# Fitting a minibinder to a MarR family protein

How does a small protein grip a surface where oily side chains lie beside charged and polar ones? Covering hydrocarbon releases ordered water, but covering a polar group takes away hydrogen bonds that need replacing. That is the problem posed by this mostly helical site on a MarR family transcriptional regulator.

The target: MVDQPLSQQLSMAMDNIKRAQKHMRKVFNTDDKPLFLLMHFDEVAQGGSIKISALKEALGVTAAAATQFVKRLEHFGYVQRELDHSDRRIINVYLSPKGIETVNQTKACFGLALNGLVEDLGQEDTKTLIRLLNKTSIYLEKEFLK

The starting 89-residue minibinder: SEIIRVAKEIIKAWEKLIEGAKTGKMSSEERFEIILELPALAAEFAKLLEERKAAGGSEEASMTEEEKKIEKRGKAALSAAGFGLLLQL

Computed backbone of the complex, before any changes:
């Protein structure tokens, strides 16, 4: 422990995490981040189908950007389009079988990495970290709404 | 064994990504294809580890020291790759 204010110590700790992430950017540096797009689609669609108009609103983007988002996921085979059963002007987008498999595989990859961190920190420190991260999230949400 | 084969594939994929980042000679499409291999390899590795645990670990007990090192290296590579992907999200 150093004799610096806790706010400075906290800032430095956050910078250390950002620096670790920066080292990984070169490894995963691709202009087209298809796994990111896929995982974001899965979160927004809640594992189901979603209208392009709803996707646009959930992503907070223009209609053109939402369409391009879907086109890129289609290009990689992750999603499929279907005309709405009740209204042919509506296009529903859903995960393809390849998309579902890739989402599940990516979650398994995250799980293995996180289990490694749990083993390194130990059960008690991990529980404390989770609690403090959750408290910090609540604080930040409150500050954002001010 | 299958665990060692998958561990070797994980190590190979990870080392290609590291070398590509170091040299700058890997195209975005090449990088993406290798990045896509990692989730599939991770899922296979996780499944095989679970099956070994369910079988009581007799296969693990018969591993050579070289095989143990390969598995440990594969786990480390996968952990680094998994965090790299997780932190990009």
């Amino acid at each position: 422990m150093v004799d610096q204010p806790l706010s400075q110590q906290l800032s430095m700790a956050m910078d250390n995490i950002k620096r670790a992430q920066k080292h990984m950017r070169k490894v995963f540096n691709t202009d087209d981040k298809p796994l990111f797009l896929l995982m974001h689609f899965d979160e927004v669609a809640q594992g189901g189908s979603i209208k392009i108009s709803a996707l646009k609103e959930a992503l907070g983007v223009t209609a053109a950007a939402a369409t391009q988002f879907v086109k890129r996921l289609e290009h990689f085979g992750y999603v499929q389009r279907e005309l709405d059963h009740s209204d042919r002007r509506i296009i529903n987008v859903y995960l393809s079988p390849k998309g579902i498999e890739t989402v599940n595989q990516t979650k398994a990859c995250f799980g293995l990495a996180l289990n490694g961190l749990v083993e390194d920190l130990g059960q008690e420190d991990t529980k404390t970290l989770i609690r403090l991260l959750n408290k910090t999230s609540i604080y930040l949400e409150k500050e954002f709404l001010k | 064994s299958e665990i060692i084969r998958v561990a070797k594939e994980i190590i190979k994929a990870w080392e290609k990504l590291i070398e590509g980042a170091k040299t700058g000679k890997m195209s975005s499409e090449e990088r993406f294809e290798i990045i896509l291999e990692l989730p599939a390899l991770a899922a296979e590795f996780a499944k095989l580890l679970e099956e070994r645990k369910a079988a009581g670990g007799s296969e693990e007990a018969s591993m050579t020291e070289e095989e143990k090192k390969i598995e440990k290296r594969g786990k480390a590579a996968l952990s680094a790759a998994g965090f790299g992907l997780l932190l990009q999200l």

Every structure and outcome here is a computed prediction, with no experiment to confirm it. Each round mutates the running best and is compared with it. Mutations are always in the binder, and the residues they contact are the target's.

## Round 1: I18M + L86M

I18, in the binder's helix 1, only grazes target V27, while L86 in helix 4 rests against F110 and L114. With both methionines built in, the target is predicted to find the binder a tighter partner, and this becomes the running best.

M18 now sits against V27, and M86 keeps leucine's partners. Methionine's flexible reach may help, though neither mutation is tested alone.

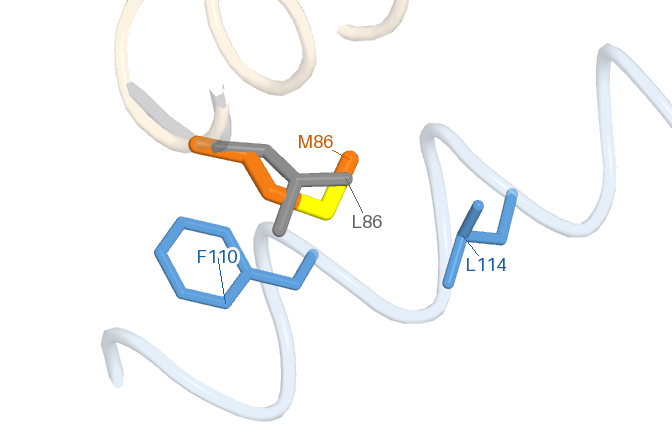
L86M beside target F110 and L114, with the old side chain gray, the new one orange and target residues blue. Here and below, any dashes link polar atoms that lie close in one sampled model; only those that persist from model to model count as bonds in the text.

## Round 2: P39A

P39, in helix 2, touches target L35, Q105 and T106. With P39A, the binder is predicted to hold the target more firmly, and the mutation is kept.

A39 retains only Q105. Elsewhere, binder S28 gains a hydrogen bond to target D32 and binder E29 a salt bridge to K33, while some packing is lost. Proline disrupts helical hydrogen bonding, so alanine may let the helix settle better.

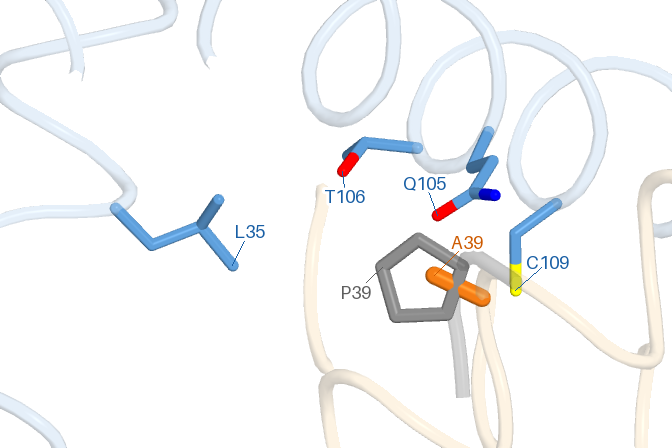
P39A with target L35, Q105, T106 and C109.

## Round 3: A42Y + A81G

A42 in helix 2 meets target C109, and A81 in helix 4 meets F28. Carrying these mutations, the design is expected to bind far more weakly than the running best, which stays.

No reliable bound arrangement emerges. Tyrosine may be too large beside C109, or glycine may loosen helix 4.

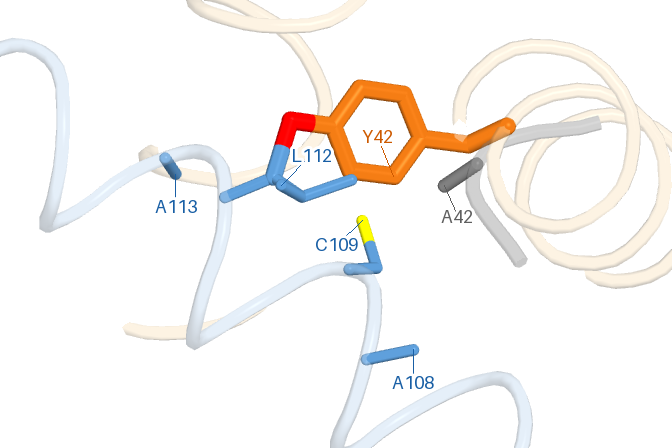
A42Y with target A108, C109, L112 and A113.

## Round 4: F32E + L87F

F32 in helix 2 lies against target T30, K33, P34 and L35, and L87 in helix 4 against Q21. If both mutations go in, the target is predicted to find an essentially unchanged partner. Neither is adopted.

E32 hydrogen bonds to the L35 backbone, F87 still touches Q21, and the links to target D32 and K33 disappear. Gains and losses may cancel.

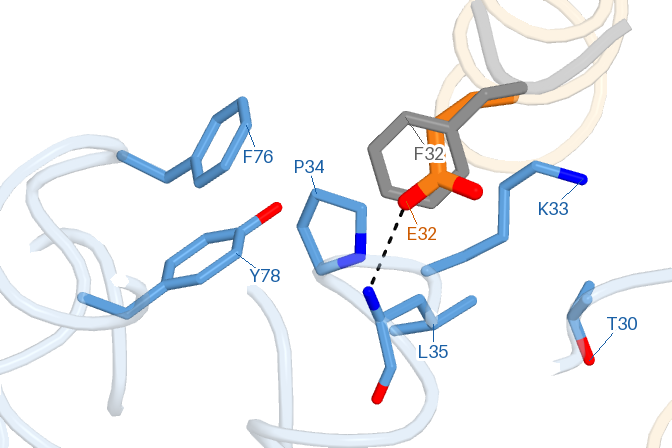
F32E with target T30, K33, P34, L35, F76 and Y78.

## Round 5: G82N + L87I + L89M

G82 in helix 4 skims target C109, F110 and A113. L87 touches Q21, and L89, at the binder's tail, meets F36 and F110. With these mutations, the modelled grip is far less firm, and they are dropped.

The binder cannot be placed with confidence. Asparagine may crowd the space glycine leaves open, but the other changes could contribute.

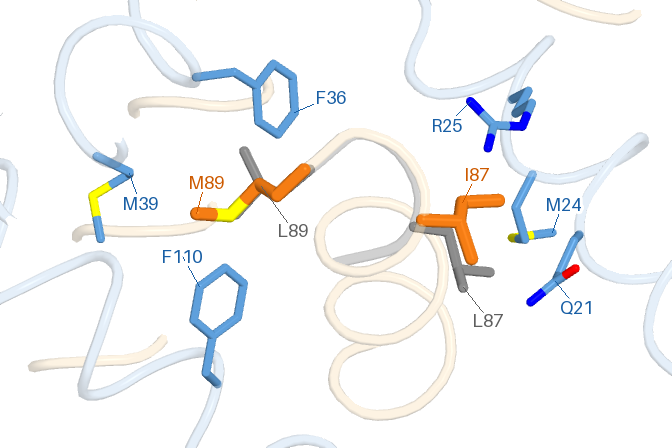
L89M and L87I with target Q21, M24, R25, F36, M39 and F110.

## Round 6: A39L + M86F + L89Q

A39 contacts target Q105, M86 contacts F110 and L114, and L89 contacts F36 and F110. Carrying this trio, the design is predicted to be a far weaker binder, so the running best stands.

There is no trustworthy complex to inspect. Extra bulk at 39 or 86, or a polar amide facing aromatic rings, could each be responsible.

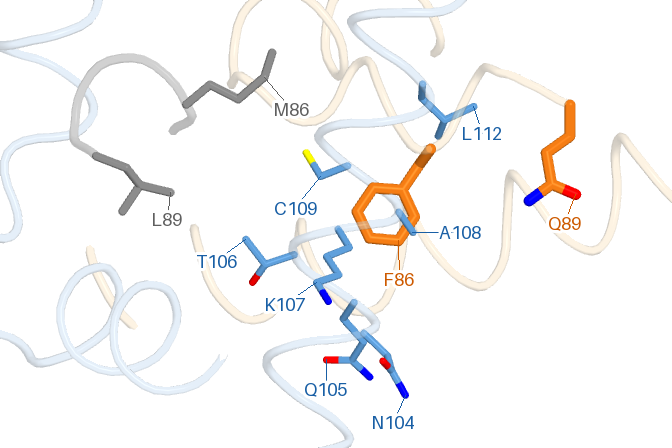
M86F and L89Q, with the variant laid onto the earlier design's pose, and target N104 through C109 and L112 drawn.

## Round 7: R31K + F83E + L85H

R31 in helix 2 hydrogen bonds to the backbone of target N29. In helix 4, F83 covers A113, L114 and L117, and L85 touches F28. Given these mutations, the target is expected to find a far looser partner, and none is kept.

The binding geometry is uncertain. Putting glutamate's charge against an oily patch is a plausible cause, though it is not isolated here.

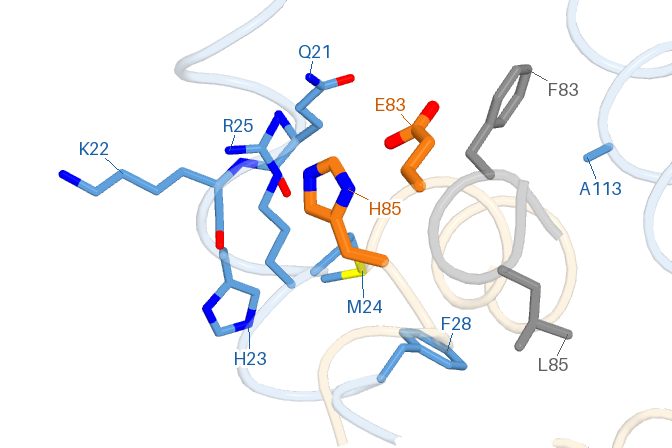
F83E and L85H, with the variant laid onto the earlier design's pose, and target Q21 through R25, F28 and A113 drawn.

## Round 8: S28T + A42V

S28 in helix 2 hydrogen bonds to target D32, and A42 faces C109. With both mutations, the binder is computed to hold on far less firmly, leaving the running best in place.

Again no dependable pose appears. Both larger replacements for A42 accompany steep declines, suggesting limited room, although threonine and valine are also β-branched and poorly suited to helices.

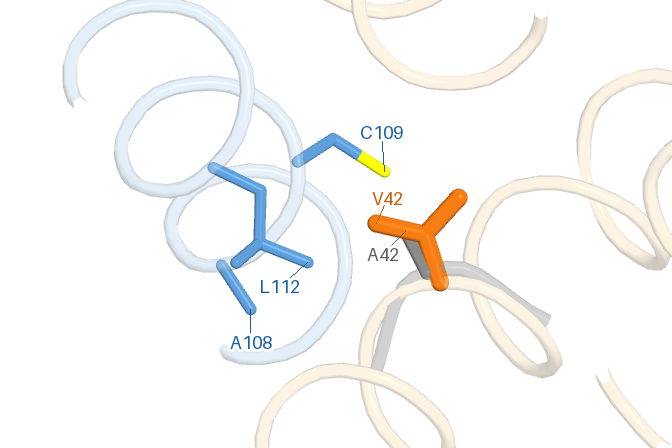
A42V with target A108, C109 and L112.

## Round 9: L85I + L87F + Q88S

In helix 4, L85 touches target F28 and L87 touches Q21. Q88 lies against F28 and N29 and hydrogen bonds to the F28 backbone. Carrying these mutations, the design is predicted to bind more strongly and becomes the running best.

I85 now bridges F28 and F110. F87 touches Q21 and M24 and makes a backbone hydrogen bond to R25, while S88 keeps only the packing against F28. Binder F83 also reaches M24, and binder S28 switches to D31 as the K33 salt bridge goes. Broader hydrophobic contact may explain the gain, but the credit is shared.

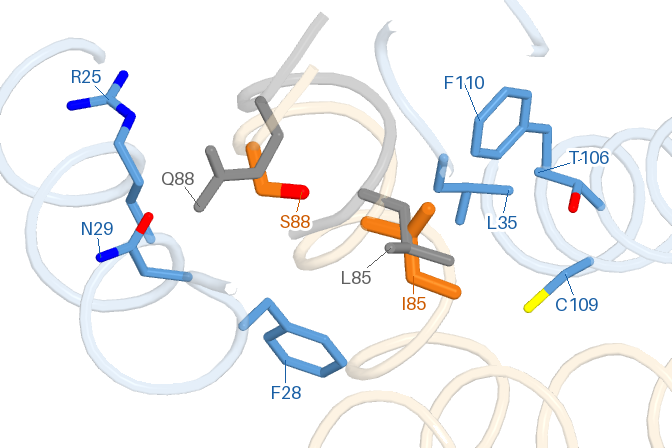
L85I and Q88S with target R25, F28, N29, L35, T106, C109 and F110.

## Round 10: A39Q + G82S

A39 rests on target Q105, and G82 brushes C109, F110 and A113. If these mutations are introduced, the target is predicted to find a much looser partner. Both are discarded.

Q39 hydrogen bonds to T106 and touches C109, and S82 presses against C109 and A113. These added contacts do not explain the decline; perhaps the larger side chains hold the helices off the target.

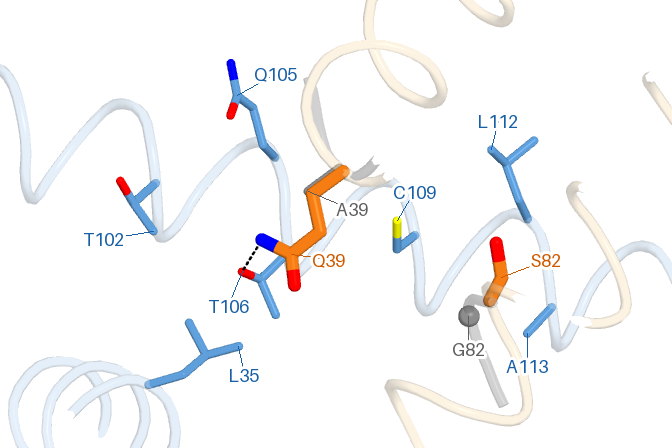
A39Q and G82S with target residues including Q105, T106, C109 and A113.

## Round 11: A21K + A81L

A21 in helix 1 touches target V27, and A81 touches F28. With this pair, the binder's predicted hold is less firm, so the running best remains.

K21 additionally reaches K26 and L81 reaches C109, but the hydrogen bonds to the backbones of target N29 and D31 vanish. The added bulk may shift the binder away from that loop.

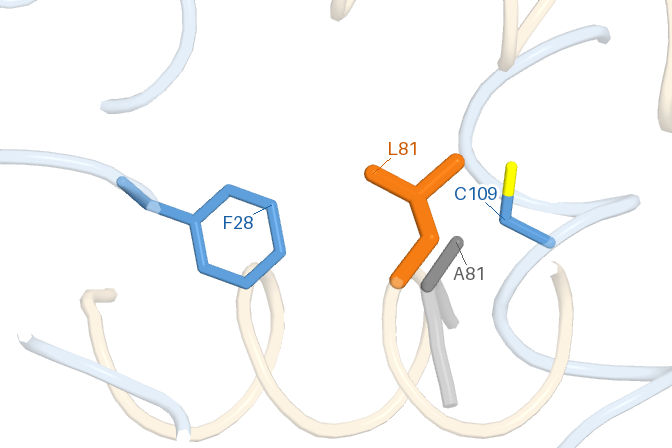
A81L with target F28 and C109.

## Round 12: F32Y + A46V

F32 now sits against target T30 and P34, and A46, also in helix 2, against L112. Carrying both mutations, the design is expected to bind much like the running best, which is retained.

Y32 adds contact with L35 and a hydrogen bond to Y78, while V46 stays on L112. The extra contacts bring no evident benefit.

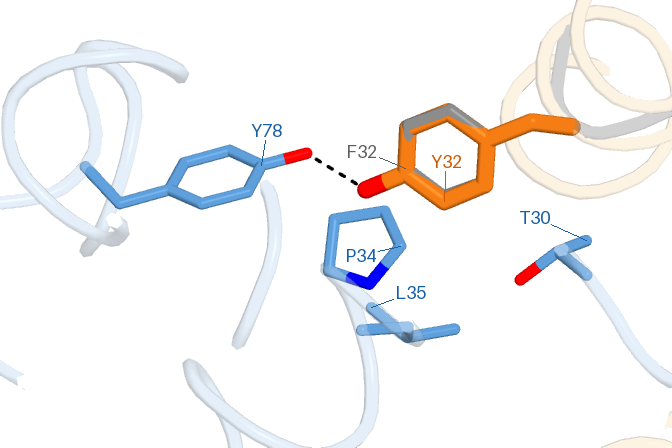
F32Y with target T30, P34, L35 and Y78.

## Round 13: F32Y

Here F32, against target T30 and P34, changes alone. With the tyrosine installed, the target is predicted to find an equivalent partner, and F32 stays.

The same L35 contact and Y78 hydrogen bond form. That bond may merely replace one with water. Comparison with round 12 suggests A46V is also roughly neutral.

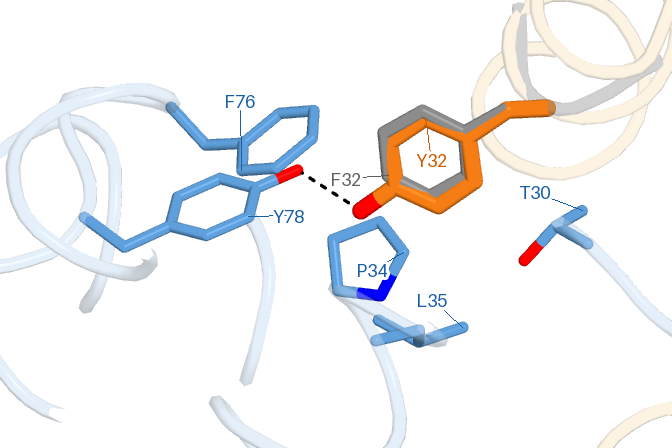
F32Y with target T30, P34, L35, F76 and Y78.

## Round 14: A39Q + A81R + L89I

A39 meets target Q105, A81 meets F28, and L89 nestles among L35, F36, M39 and F110. With these mutations, the computed hold is far weaker, and none carries forward.

The binder finds no convincing placement. A39Q recurs from round 10, but a bulky charge beside F28 or a reshaped tail could also hurt.

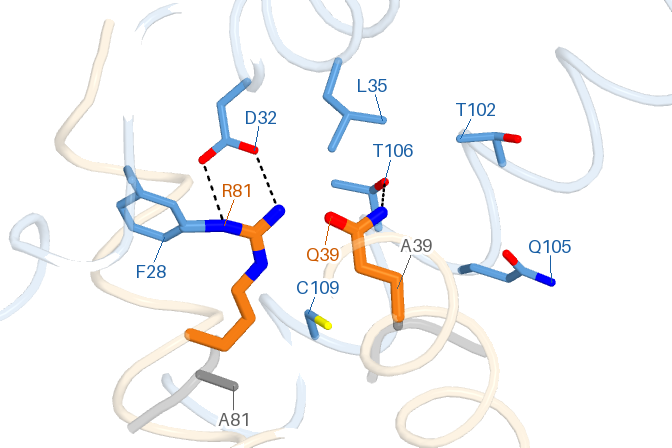
A39Q and A81R with target residues including F28, Q105, T106 and C109.

## Round 15: A43V + F83H + S88Q

A43 in helix 2 touches target Q105, F83 covers M24, A113, L114 and L117, and S88 touches F28. Carrying this set, the design is predicted to bind far more weakly than the running best and is set aside.

V43 keeps Q105, and Q88 adds a hydrogen bond to the R25 backbone. H83 bonds to the A113 backbone but loses M24, L114 and L117. As in round 7, giving up hydrophobic cover at 83 is a likely contributor.

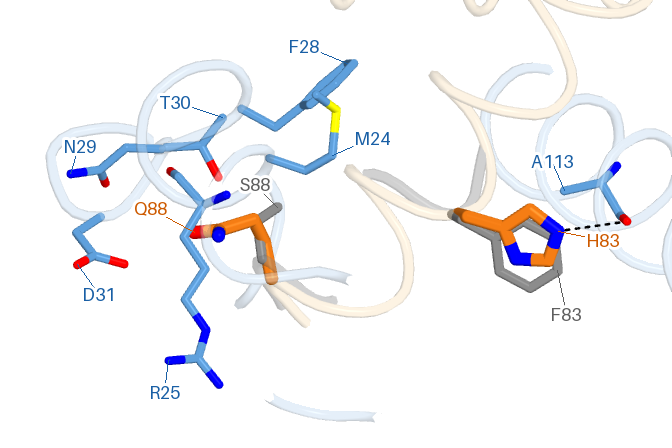
F83H and S88Q with target residues including M24, R25, F28 and A113.

## Round 16: L78V + F87T

L78 in helix 4 lightly contacts target C109 and L112. F87 touches Q21 and M24, with a backbone bond to R25. If both are mutated, the target is expected to find about the same partner, so the running best is unchanged.

V78 and binder F45 settle against L112, while T87 keeps only Q21. Either these changes balance, or the ring at 87 matters little.

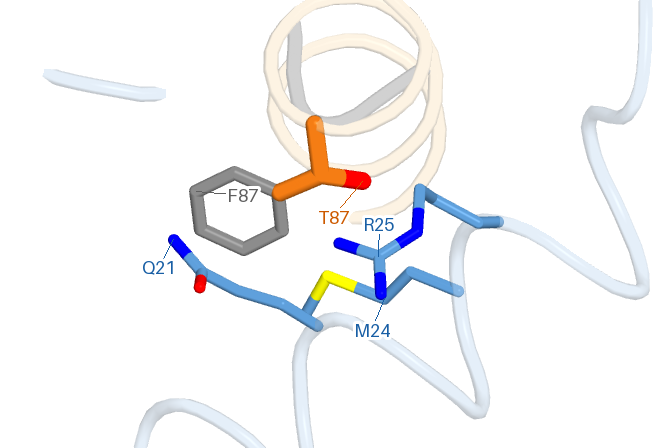
F87T with target Q21, M24 and R25.

## The best design: I18M + P39A + L85I + L86M + L87F + Q88S

The round 9 design, which includes the mutations from rounds 1 and 2, is the best overall. It is predicted to bind far better than the start, with a confidently modelled interface.

Its sequence: SEIIRVAKEIIKAWEKLMEGAKTGKMSSEERFEIILELAALAAEFAKLLEERKAAGGSEEASMTEEEKKIEKRGKAALSAAGFGIMFSL

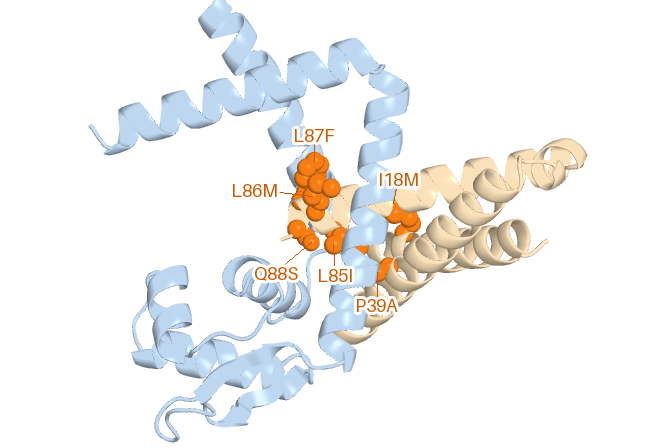
The final complex, with the target pale blue, the binder pale orange and side chains that differ from the start as orange spheres.

## What this target wants

The predictions favor a hydrophobic end to helix 4 and its tail. Binder F83 covers target M24, A113, L114 and L117, while binder I85, M86 and L89 surround target F110. Helix 1 adds nonpolar W14, L17 and M18 along target V27 and F28.

They also favor small residues where the helices approach closely: alanine at binder 39, 42 and 81, and glycine at 82. Only P39A isolates such a preference; the rest are inferred from combinations. Binder positions 32 and 87 appear more tolerant.

The changes to avoid, by these predictions, are added bulk facing target Q105 through A113 and polar replacements for binder F83. A new hydrogen bond is no guarantee of improvement, so preserve the close, oily fit first.